Student: How does a nanobody grip a surface where tyrosines and other greasy side chains lie among glutamines and a glutamate? The target is a DRBM domain-containing protein from Lactarius akahatsu.

Target sequence: MSCPVDPVRDLNNYLQGHSRGNLTTLLSWETTQQGPPHQVMHYATAKFQGQGIGYGNGLSKGMAKAMATAEALQYLRQMYPN

Starting nanobody: QVQLQESGGGLVQPGGSLRLSCAASGSTSSILRMGWYRQAPGKQRELVAAIFRSGNTRYADSVKGRFTISRDNAKNTVYLQMNSLKPEDTAVYYCTAHTRTRPGPYWGQGTQVTVSS

Here is the predicted structure of the unmutated complex.
Amino acid sequence: MSCPVDPVRDLNNYLQGHSRGNLTTLLSWETTQQGPPHQVMHYATAKFQGQGIGYGNGLSKGMAKAMATAEALQYLRQMYPN
Amino acid sequence: QVQLQESGGGLVQPGGSLRLSCAASGSTSSILRMGWYRQAPGKQRELVAAIFRSGNTRYADSVKGRFTISRDNAKNTVYLQMNSLKPEDTAVYYCTAHTRTRPGPYWGQGTQVTVSS
Repeated sequence: MSCPVDPVRDLNNYLQGHSRGNLTTLLSWETTQQGPPHQVMHYATAKFQGQGIGYGNGLSKGMAKAMATAEALQYLRQMYPN
Repeated sequence: QVQLQESGGGLVQPGGSLRLSCAASGSTSSILRMGWYRQAPGKQRELVAAIFRSGNTRYADSVKGRFTISRDNAKNTVYLQMNSLKPEDTAVYYCTAHTRTRPGPYWGQGTQVTVSS
């Protein structure tokens, strides 16, 4: 079963194979939230080399991150088919 | 800053079509992704469609084959062509933009789409 961690590991392995030690430009995530305490919506951005390539939202930080990661994987698969 | 202006919402019968537009202004060169989310009463806001600067697109499963997102060559306006509309598509539709420089999305004001007899 695929989970958000697997996409990050797969990308990291891909970049290591094509770049000598340039791991500092790998995927990173930013999260934010908005709304009153009982109606908070979480937003997440998956970034590749500092550029947002996947975005998500949800009622929890985990949901937002999972959505953002799935979108980032779709983006990378379309840009770098393998 | 980015400002988003939506248009094209309205009332339409089931099976009908609408075309939503979203024009971006301000610091638009930083925009990496534009798209549409929707929110029906009592439900969570959900992604409908998105288009990245690269041309990559994303669609919710519930709209695949019926909705098409596109971008004007001027690079500041996105469109959502909505065909074969169903009552369950009734919602407020929000344009969004994600930029390189801000952690969260920019949102438009929303436009109501109502699919009803």

Tutor: It has to cover nonpolar surface while giving buried polar groups partners. Every structure and outcome here is computed, with nothing measured. Numbering runs sequentially along each chain, without an antibody scheme. Substituted residues are the binder's, and those they touch are the target's.

Student: In CDR1, Leu32 grazes Gln51, Gly52 and Tyr55, while Arg33 lies against Tyr55 and forms a salt bridge with Glu71. In CDR3, Pro105 rests on Tyr43. After L32I+R33K+P105D, does predicted binding go down?

Tutor: Yes, it goes down, and no reliable pose emerges. Lysine keeps the charge but lacks arginine's flat guanidinium, which may matter, though any of the substitutions could be responsible.

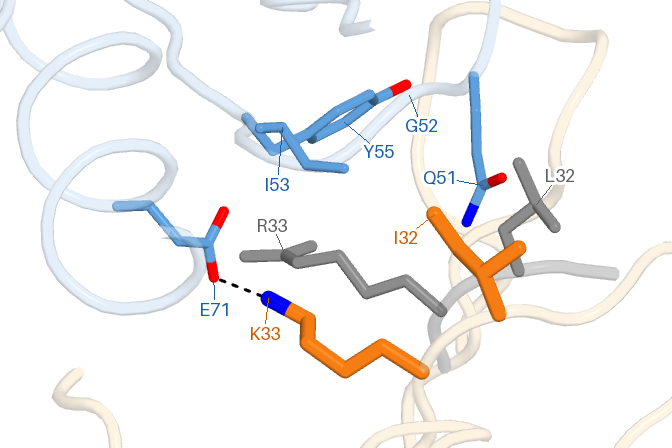
L32I and R33K near target Tyr55 and Glu71, with old side chains gray, new ones orange and target residues blue. Here and below, any dashes link polar atoms that lie close in one sampled model; the description keeps to bonds found in a majority of the models.

Student: In CDR2, Phe52 contacts Ile53, Tyr55, Glu71 and Tyr75, and Asn56 hydrogen-bonds to Gln78 and the Tyr75 backbone. Is F52L+N56S a stronger binder?

Tutor: No, it's predicted to be weaker, with an uncertain placement. Both side chains shrink, plausibly leaving gaps.

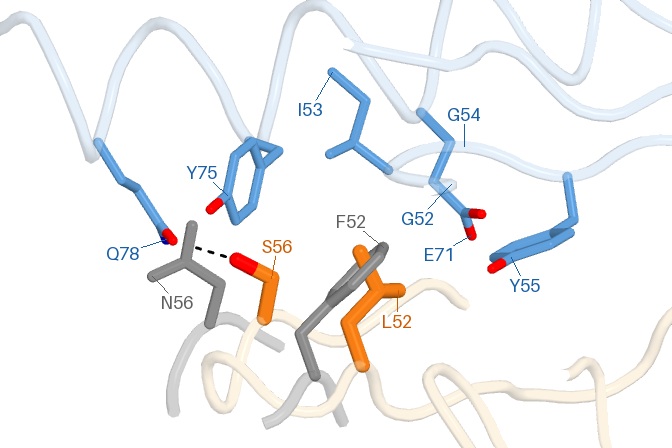
F52L and N56S with target Ile53, Tyr55, Tyr75 and Gln78.

Student: Summarise the consequence of F52M+R100M, which replaces that same ring and a CDR3 arginine brushing Gln51.

Tutor: Reduced binding is predicted, with no dependable pose. Flexible methionine may be a poor stand-in for a flat ring.

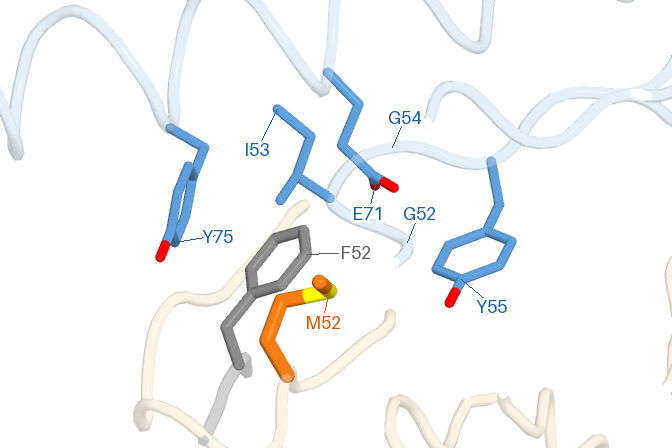
F52M with target Ile53, Tyr55, Glu71 and Tyr75.

Student: Rate F52Y+N56F for affinity. Again, Phe52 sits between target strand and helix, and Asn56 bonds to Tyr75 and Gln78.

Tutor: Strongly positive in the prediction, and this becomes the working design. Tyr52 keeps the ring contacts and adds hydrogen bonds to Glu71 and the backbone of Ile53 and Gly54. Phe56 covers Gln74, Tyr75, Gln78 and Met79. The hydroxyl probably satisfies polar groups beside the ring, but the substitutions share the credit.

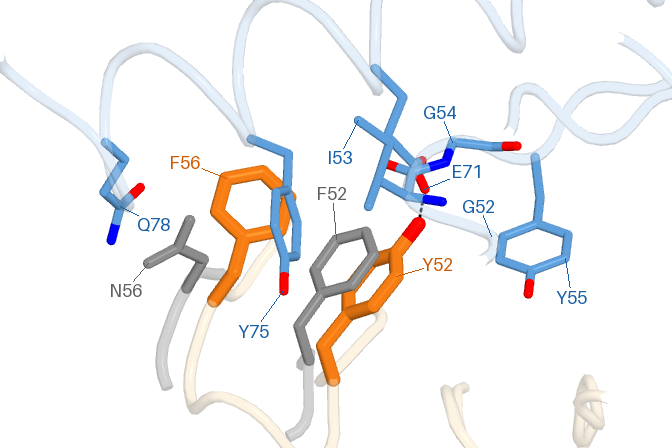
F52Y and N56F with target Ile53, Gly54, Glu71, Tyr75 and Gln78.

Student: Does F56S+R102H improve or worsen binding? Phe56 covers that helical patch, and CDR3's Arg102 only skims Gln34.

Tutor: It's predicted to worsen it greatly, and the pose becomes uncertain. Serine may be too small to cover the patch.

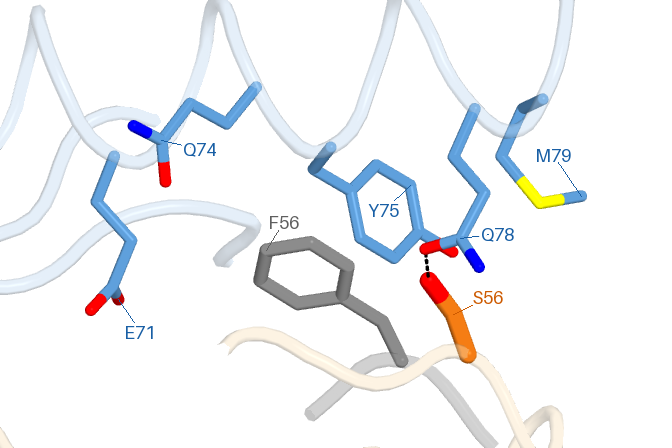
F56S with target Gln74, Tyr75, Gln78 and Met79.

Student: Arg33 pairs with Glu71, Pro103 touches Thr32, and Pro105 rests on Tyr43 with a backbone hydrogen bond to Gln34. Does R33Q+P103I+P105M improve affinity?

Tutor: No, predicted affinity drops sharply, leaving no trustworthy pose. Glutamine cannot form the salt bridge, and losing the prolines may loosen CDR3.

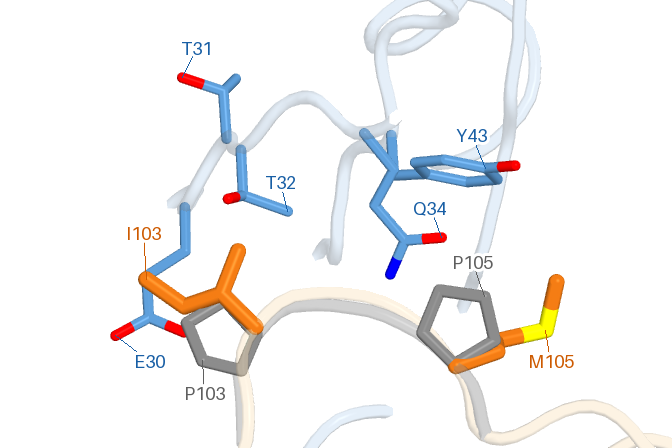
P103I and P105M, laid onto the earlier design's pose, with target Thr32, Gln34 and Tyr43.

Student: Tyr52 bonds to Ile53, Gly54 and Glu71, while CDR3's Gly104 hardly reaches Thr32 and Gln34. Does binding fall with Y52D+G104D?

Tutor: Yes, it's predicted to fall steeply, with no settled pose. Asp52 removes the ring and would put negative charge near Glu71, a likely repulsion.

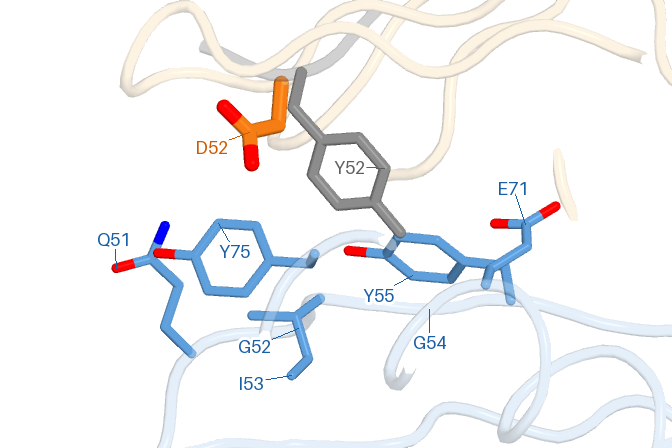
Y52D with target Ile53, Gly54, Tyr55 and Glu71.

Student: CDR2's Ser54 hydrogen-bonds to Tyr75, and Phe56 spans Gln74 to Met79. Is S54R+F56L stronger?

Tutor: No, it's modelled as weaker. Arg54 reaches Met79 but gives up the hydrogen bond, Leu56 touches only Tyr75 and Gln78, and the binder's Tyr52 loses its bond to Gly54. The lost polar contacts may explain it.

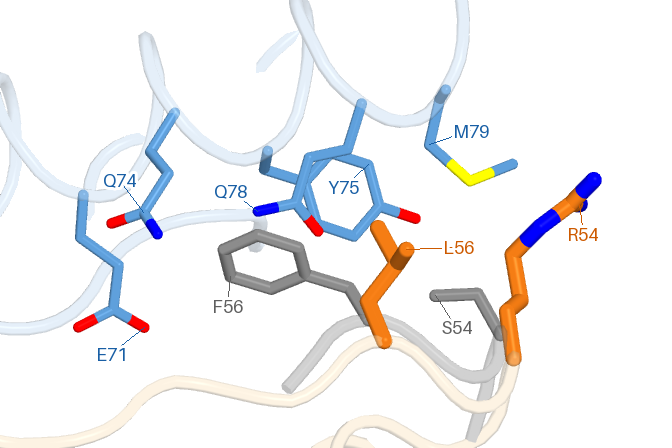
S54R and F56L with target Tyr75, Gln78 and Met79.

Student: What follows from R58I+G104L? CDR2's Arg58 lies along Glu71 and Gln74, salt-bridging the former, and Gly104 is barely in contact.

Tutor: Enhanced binding is predicted, so the working design takes both. Ile58 retains those neighbours without the charge. Leu104 settles on Thr32, Gln34 and Tyr43, though the binder's Trp107 leaves Tyr43. The added packing may outweigh the lost salt bridge.

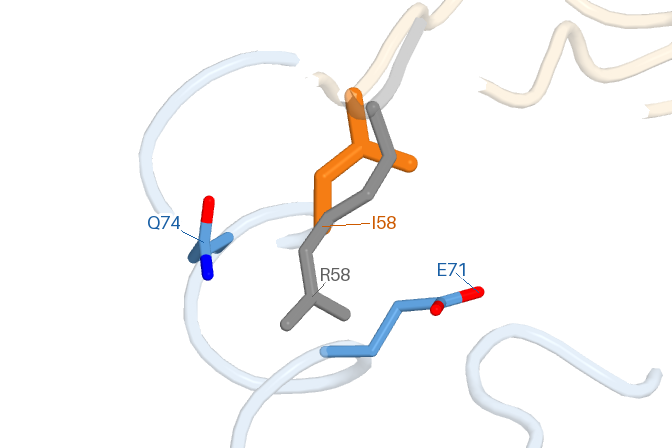
R58I with target Glu71 and Gln74.

Student: Pro103 touches Thr32, and Leu104 covers Thr32, Gln34 and Tyr43. Is P103M+L104I positive, negative or null?

Tutor: Negative, by the prediction. Met103 spreads over Glu30, Thr31, Thr32 and Ala44, and Ile104 keeps leucine's partners. But CDR2 loses its bonds to Gly54 and Tyr75 and its contact with Met79, so a gain in one loop may unsettle another.

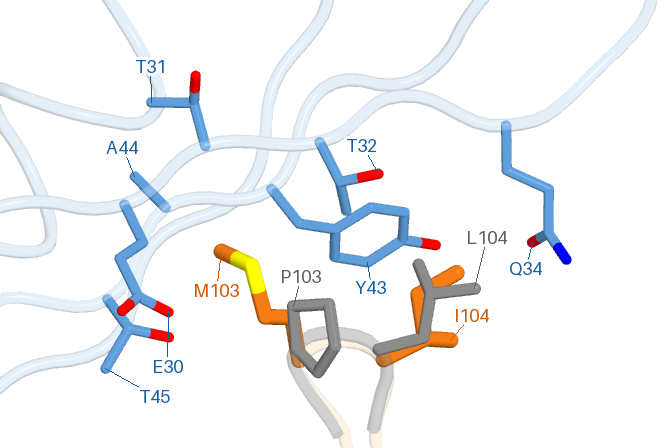
P103M and L104I with target Glu30, Thr32, Gln34 and Tyr43.

Student: Does F56I+I58H help or hurt? Phe56 covers Gln74, Tyr75, Gln78 and Met79, and Ile58 meets Glu71 and Gln74.

Tutor: Neither; predicted binding looks about level, and the working design stays. Ile56 keeps only Tyr75 and Gln78, while His58 keeps isoleucine's partners. A new backbone hydrogen bond from the binder's Thr57 to Gln78 may compensate.

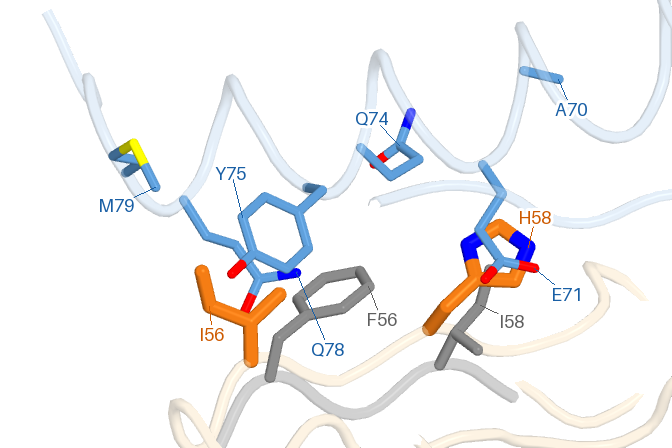
F56I and I58H with target Glu71, Gln74, Tyr75 and Gln78.

Student: With Ile58 against Glu71 and Gln74, Leu104 across Thr32, Gln34 and Tyr43, and Pro105 on Tyr43, does I58R+L104I+P105I raise affinity?

Tutor: No, computed affinity drops a long way. Arg58 regains the salt bridge but misses Gln74, and the binder's Tyr37 gains a bond to Asn57. Ile105 holds Tyr43, yet Ile104 merely brushes Gln34. Weaker CDR3 packing is a plausible cause.

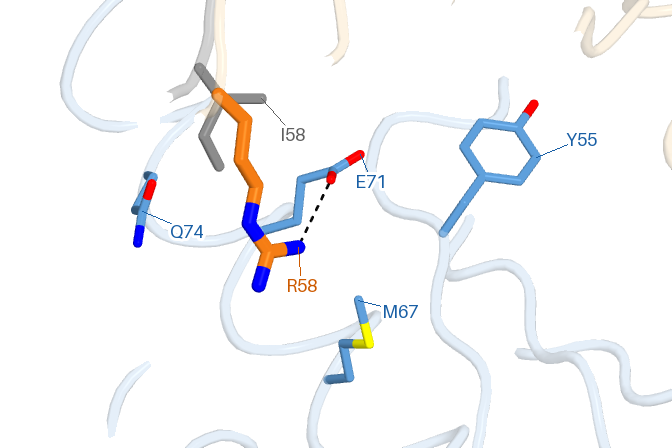
I58R with target Glu71 and Gln74.

Student: Y52N+S54A+P105V replaces the tyrosine between strand and helix, the serine bonded to Tyr75 and the proline on Tyr43. Does binding go down?

Tutor: Yes, far down in the prediction, with no credible pose. Asparagine probably cannot reach as tyrosine does, and alanine has no hydroxyl for Tyr75.

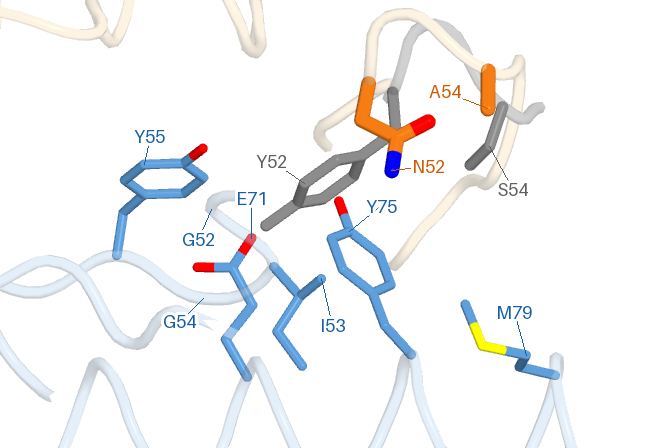
Y52N and S54A with target Ile53, Gly54, Glu71 and Tyr75.

Student: Arg33 engages Tyr55 and Glu71, while Phe56 and Ile58 line the helix from Glu71 to Met79. Is R33Y+F56L+I58L a stronger binder?

Tutor: No, it's predicted to be much weaker, and its placement is unclear. Tyrosine cannot balance Glu71's charge, though the leucines may also contribute.

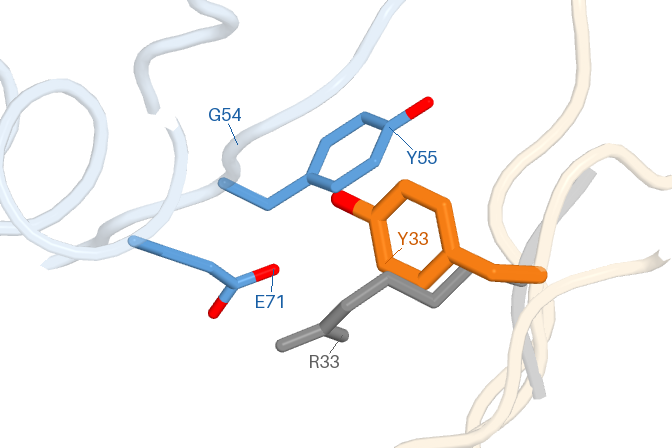
R33Y, laid onto the earlier design's pose, with target Gly54, Tyr55 and Glu71.

Student: Sum up Y52L+L104Q, which swaps the ring among Ile53, Tyr55, Glu71 and Tyr75 and the leucine over Thr32, Gln34 and Tyr43.

Tutor: Greatly reduced binding is expected. Leu52 keeps only Tyr75, and Gln104 only Tyr43. The binder's Leu47 reaches Glu71, but its Ser54 loses the Tyr75 bond. Both patches apparently lose their fit.

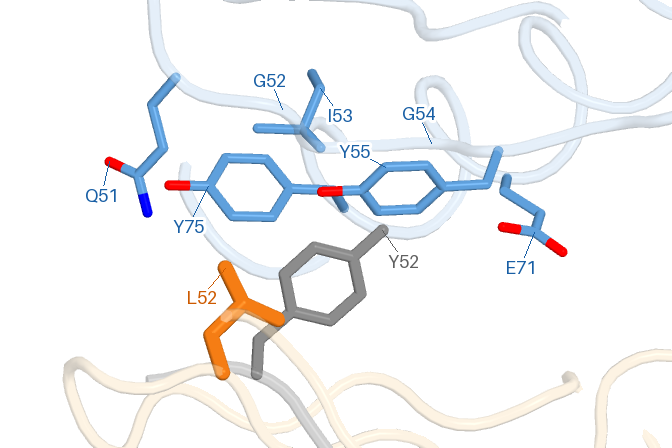
Y52L with target Ile53, Tyr55, Glu71 and Tyr75.

Student: How would you rate F56Y+I58V? Phe56 extends to Met79, and Ile58 meets both Glu71 and Gln74.

Tutor: Strongly negative, as modelled. Tyr56 keeps Gln74, Tyr75 and Gln78 but loses Met79, and the shorter Val58 loses Gln74. Such modest changes don't readily explain so large a fall.

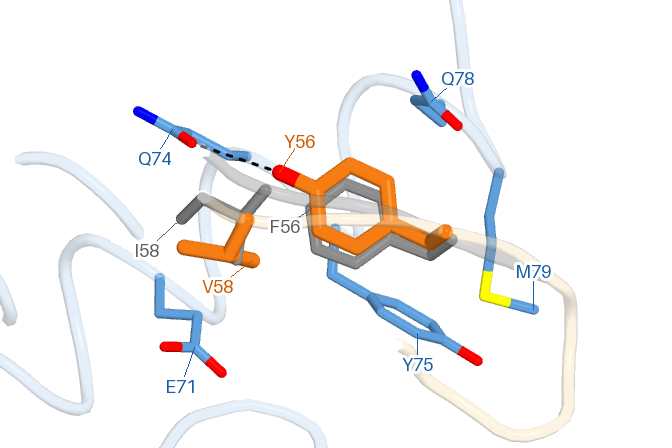
F56Y and I58V with target Glu71, Gln74, Tyr75 and Met79.

Student: Tyr52 bonds to strand and helix, Phe56 covers Tyr75 and its neighbours, and Leu104 lies on Thr32, Gln34 and Tyr43. Does Y52M+F56K+L104I improve or worsen binding?

Tutor: It worsens it severely in the model, and the nanobody shifts. Met52 touches Ile53 and Tyr75 without hydrogen bonds, Lys56 touches Tyr75 and Met79, and Ile104 loses Thr32. Framework residues now meet Glu71, while the binder's Ile58 slides to Tyr75. Losing Tyr52 may have removed an anchor.

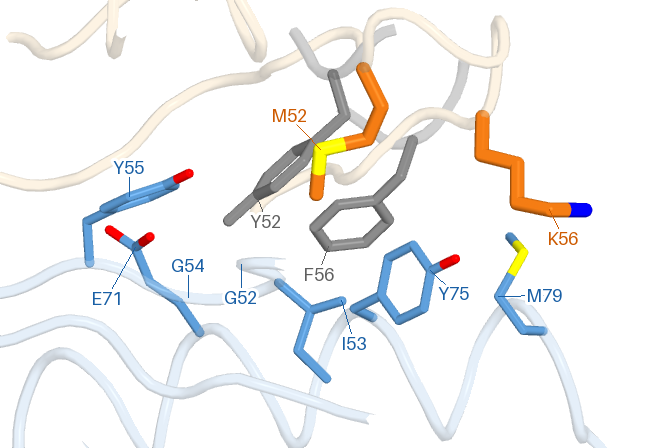
Y52M and F56K with target Ile53, Tyr75 and Met79.

Student: Phe56 covers the helix, CDR3's His98 lies on Tyr55, and Leu104 spans Thr32, Gln34 and Tyr43. Does F56N+H98Y+L104Y improve affinity?

Tutor: Yes, predicted affinity improves, making this the working design. Asn56 hydrogen-bonds to Tyr75 and Gln78, Tyr98 lies on Tyr55, and Tyr104 on Gln34 and Tyr43. The binder's Thr57 and Tyr59 add backbone bonds to Gln78 and Gln74, and its Ile58 reaches Tyr75. CDR2 may nestle closer while the rings meet target tyrosines, but no substitution is isolated.

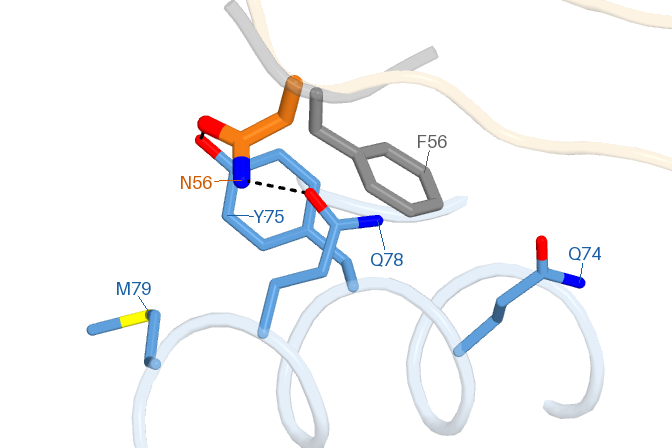
F56N with target Gln74, Tyr75, Gln78 and Met79.

Student: Which design is best overall?

Tutor: That last one, carrying F52Y+R58I+H98Y+G104Y relative to the start. It is predicted to bind far better, with moderate confidence in its interface.

Final sequence: QVQLQESGGGLVQPGGSLRLSCAASGSTSSILRMGWYRQAPGKQRELVAAIYRSGNTIYADSVKGRFTISRDNAKNTVYLQMNSLKPEDTAVYYCTAYTRTRPYPYWGQGTQVTVSS

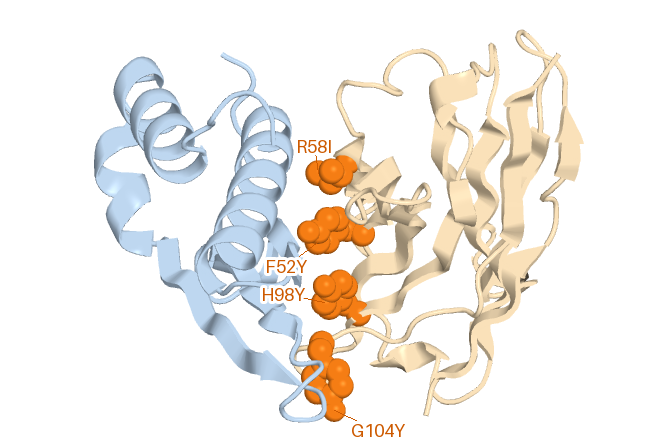
The whole final complex, with the target pale blue, the binder pale orange and side chains differing from the start as orange spheres.

Student: So what does this target want from a binder?

Tutor: The predictions favor tyrosine at binder position 52, packed between strand and helix and bonded to the target's backbone and Glu71. They favor Arg33 against target Tyr55 and Glu71, and Ser54 bonded to target Tyr75.

Along the helix, binder position 56 accepts asparagine's hydrogen bonds or the packing of phenylalanine or isoleucine. Position 58 suits isoleucine, perhaps histidine, and seems not to need a charge. In CDR3, the predictions favor tyrosine at 98 and leucine or tyrosine at 104, facing target Tyr55 and Tyr43 respectively, with prolines kept at 103 and 105.

They disfavor nonaromatic residues at 52, replacing Arg33, serine at 56, isoleucine at 104 and introduced aspartates. Since every variant combines substitutions, each of these preferences remains an inference.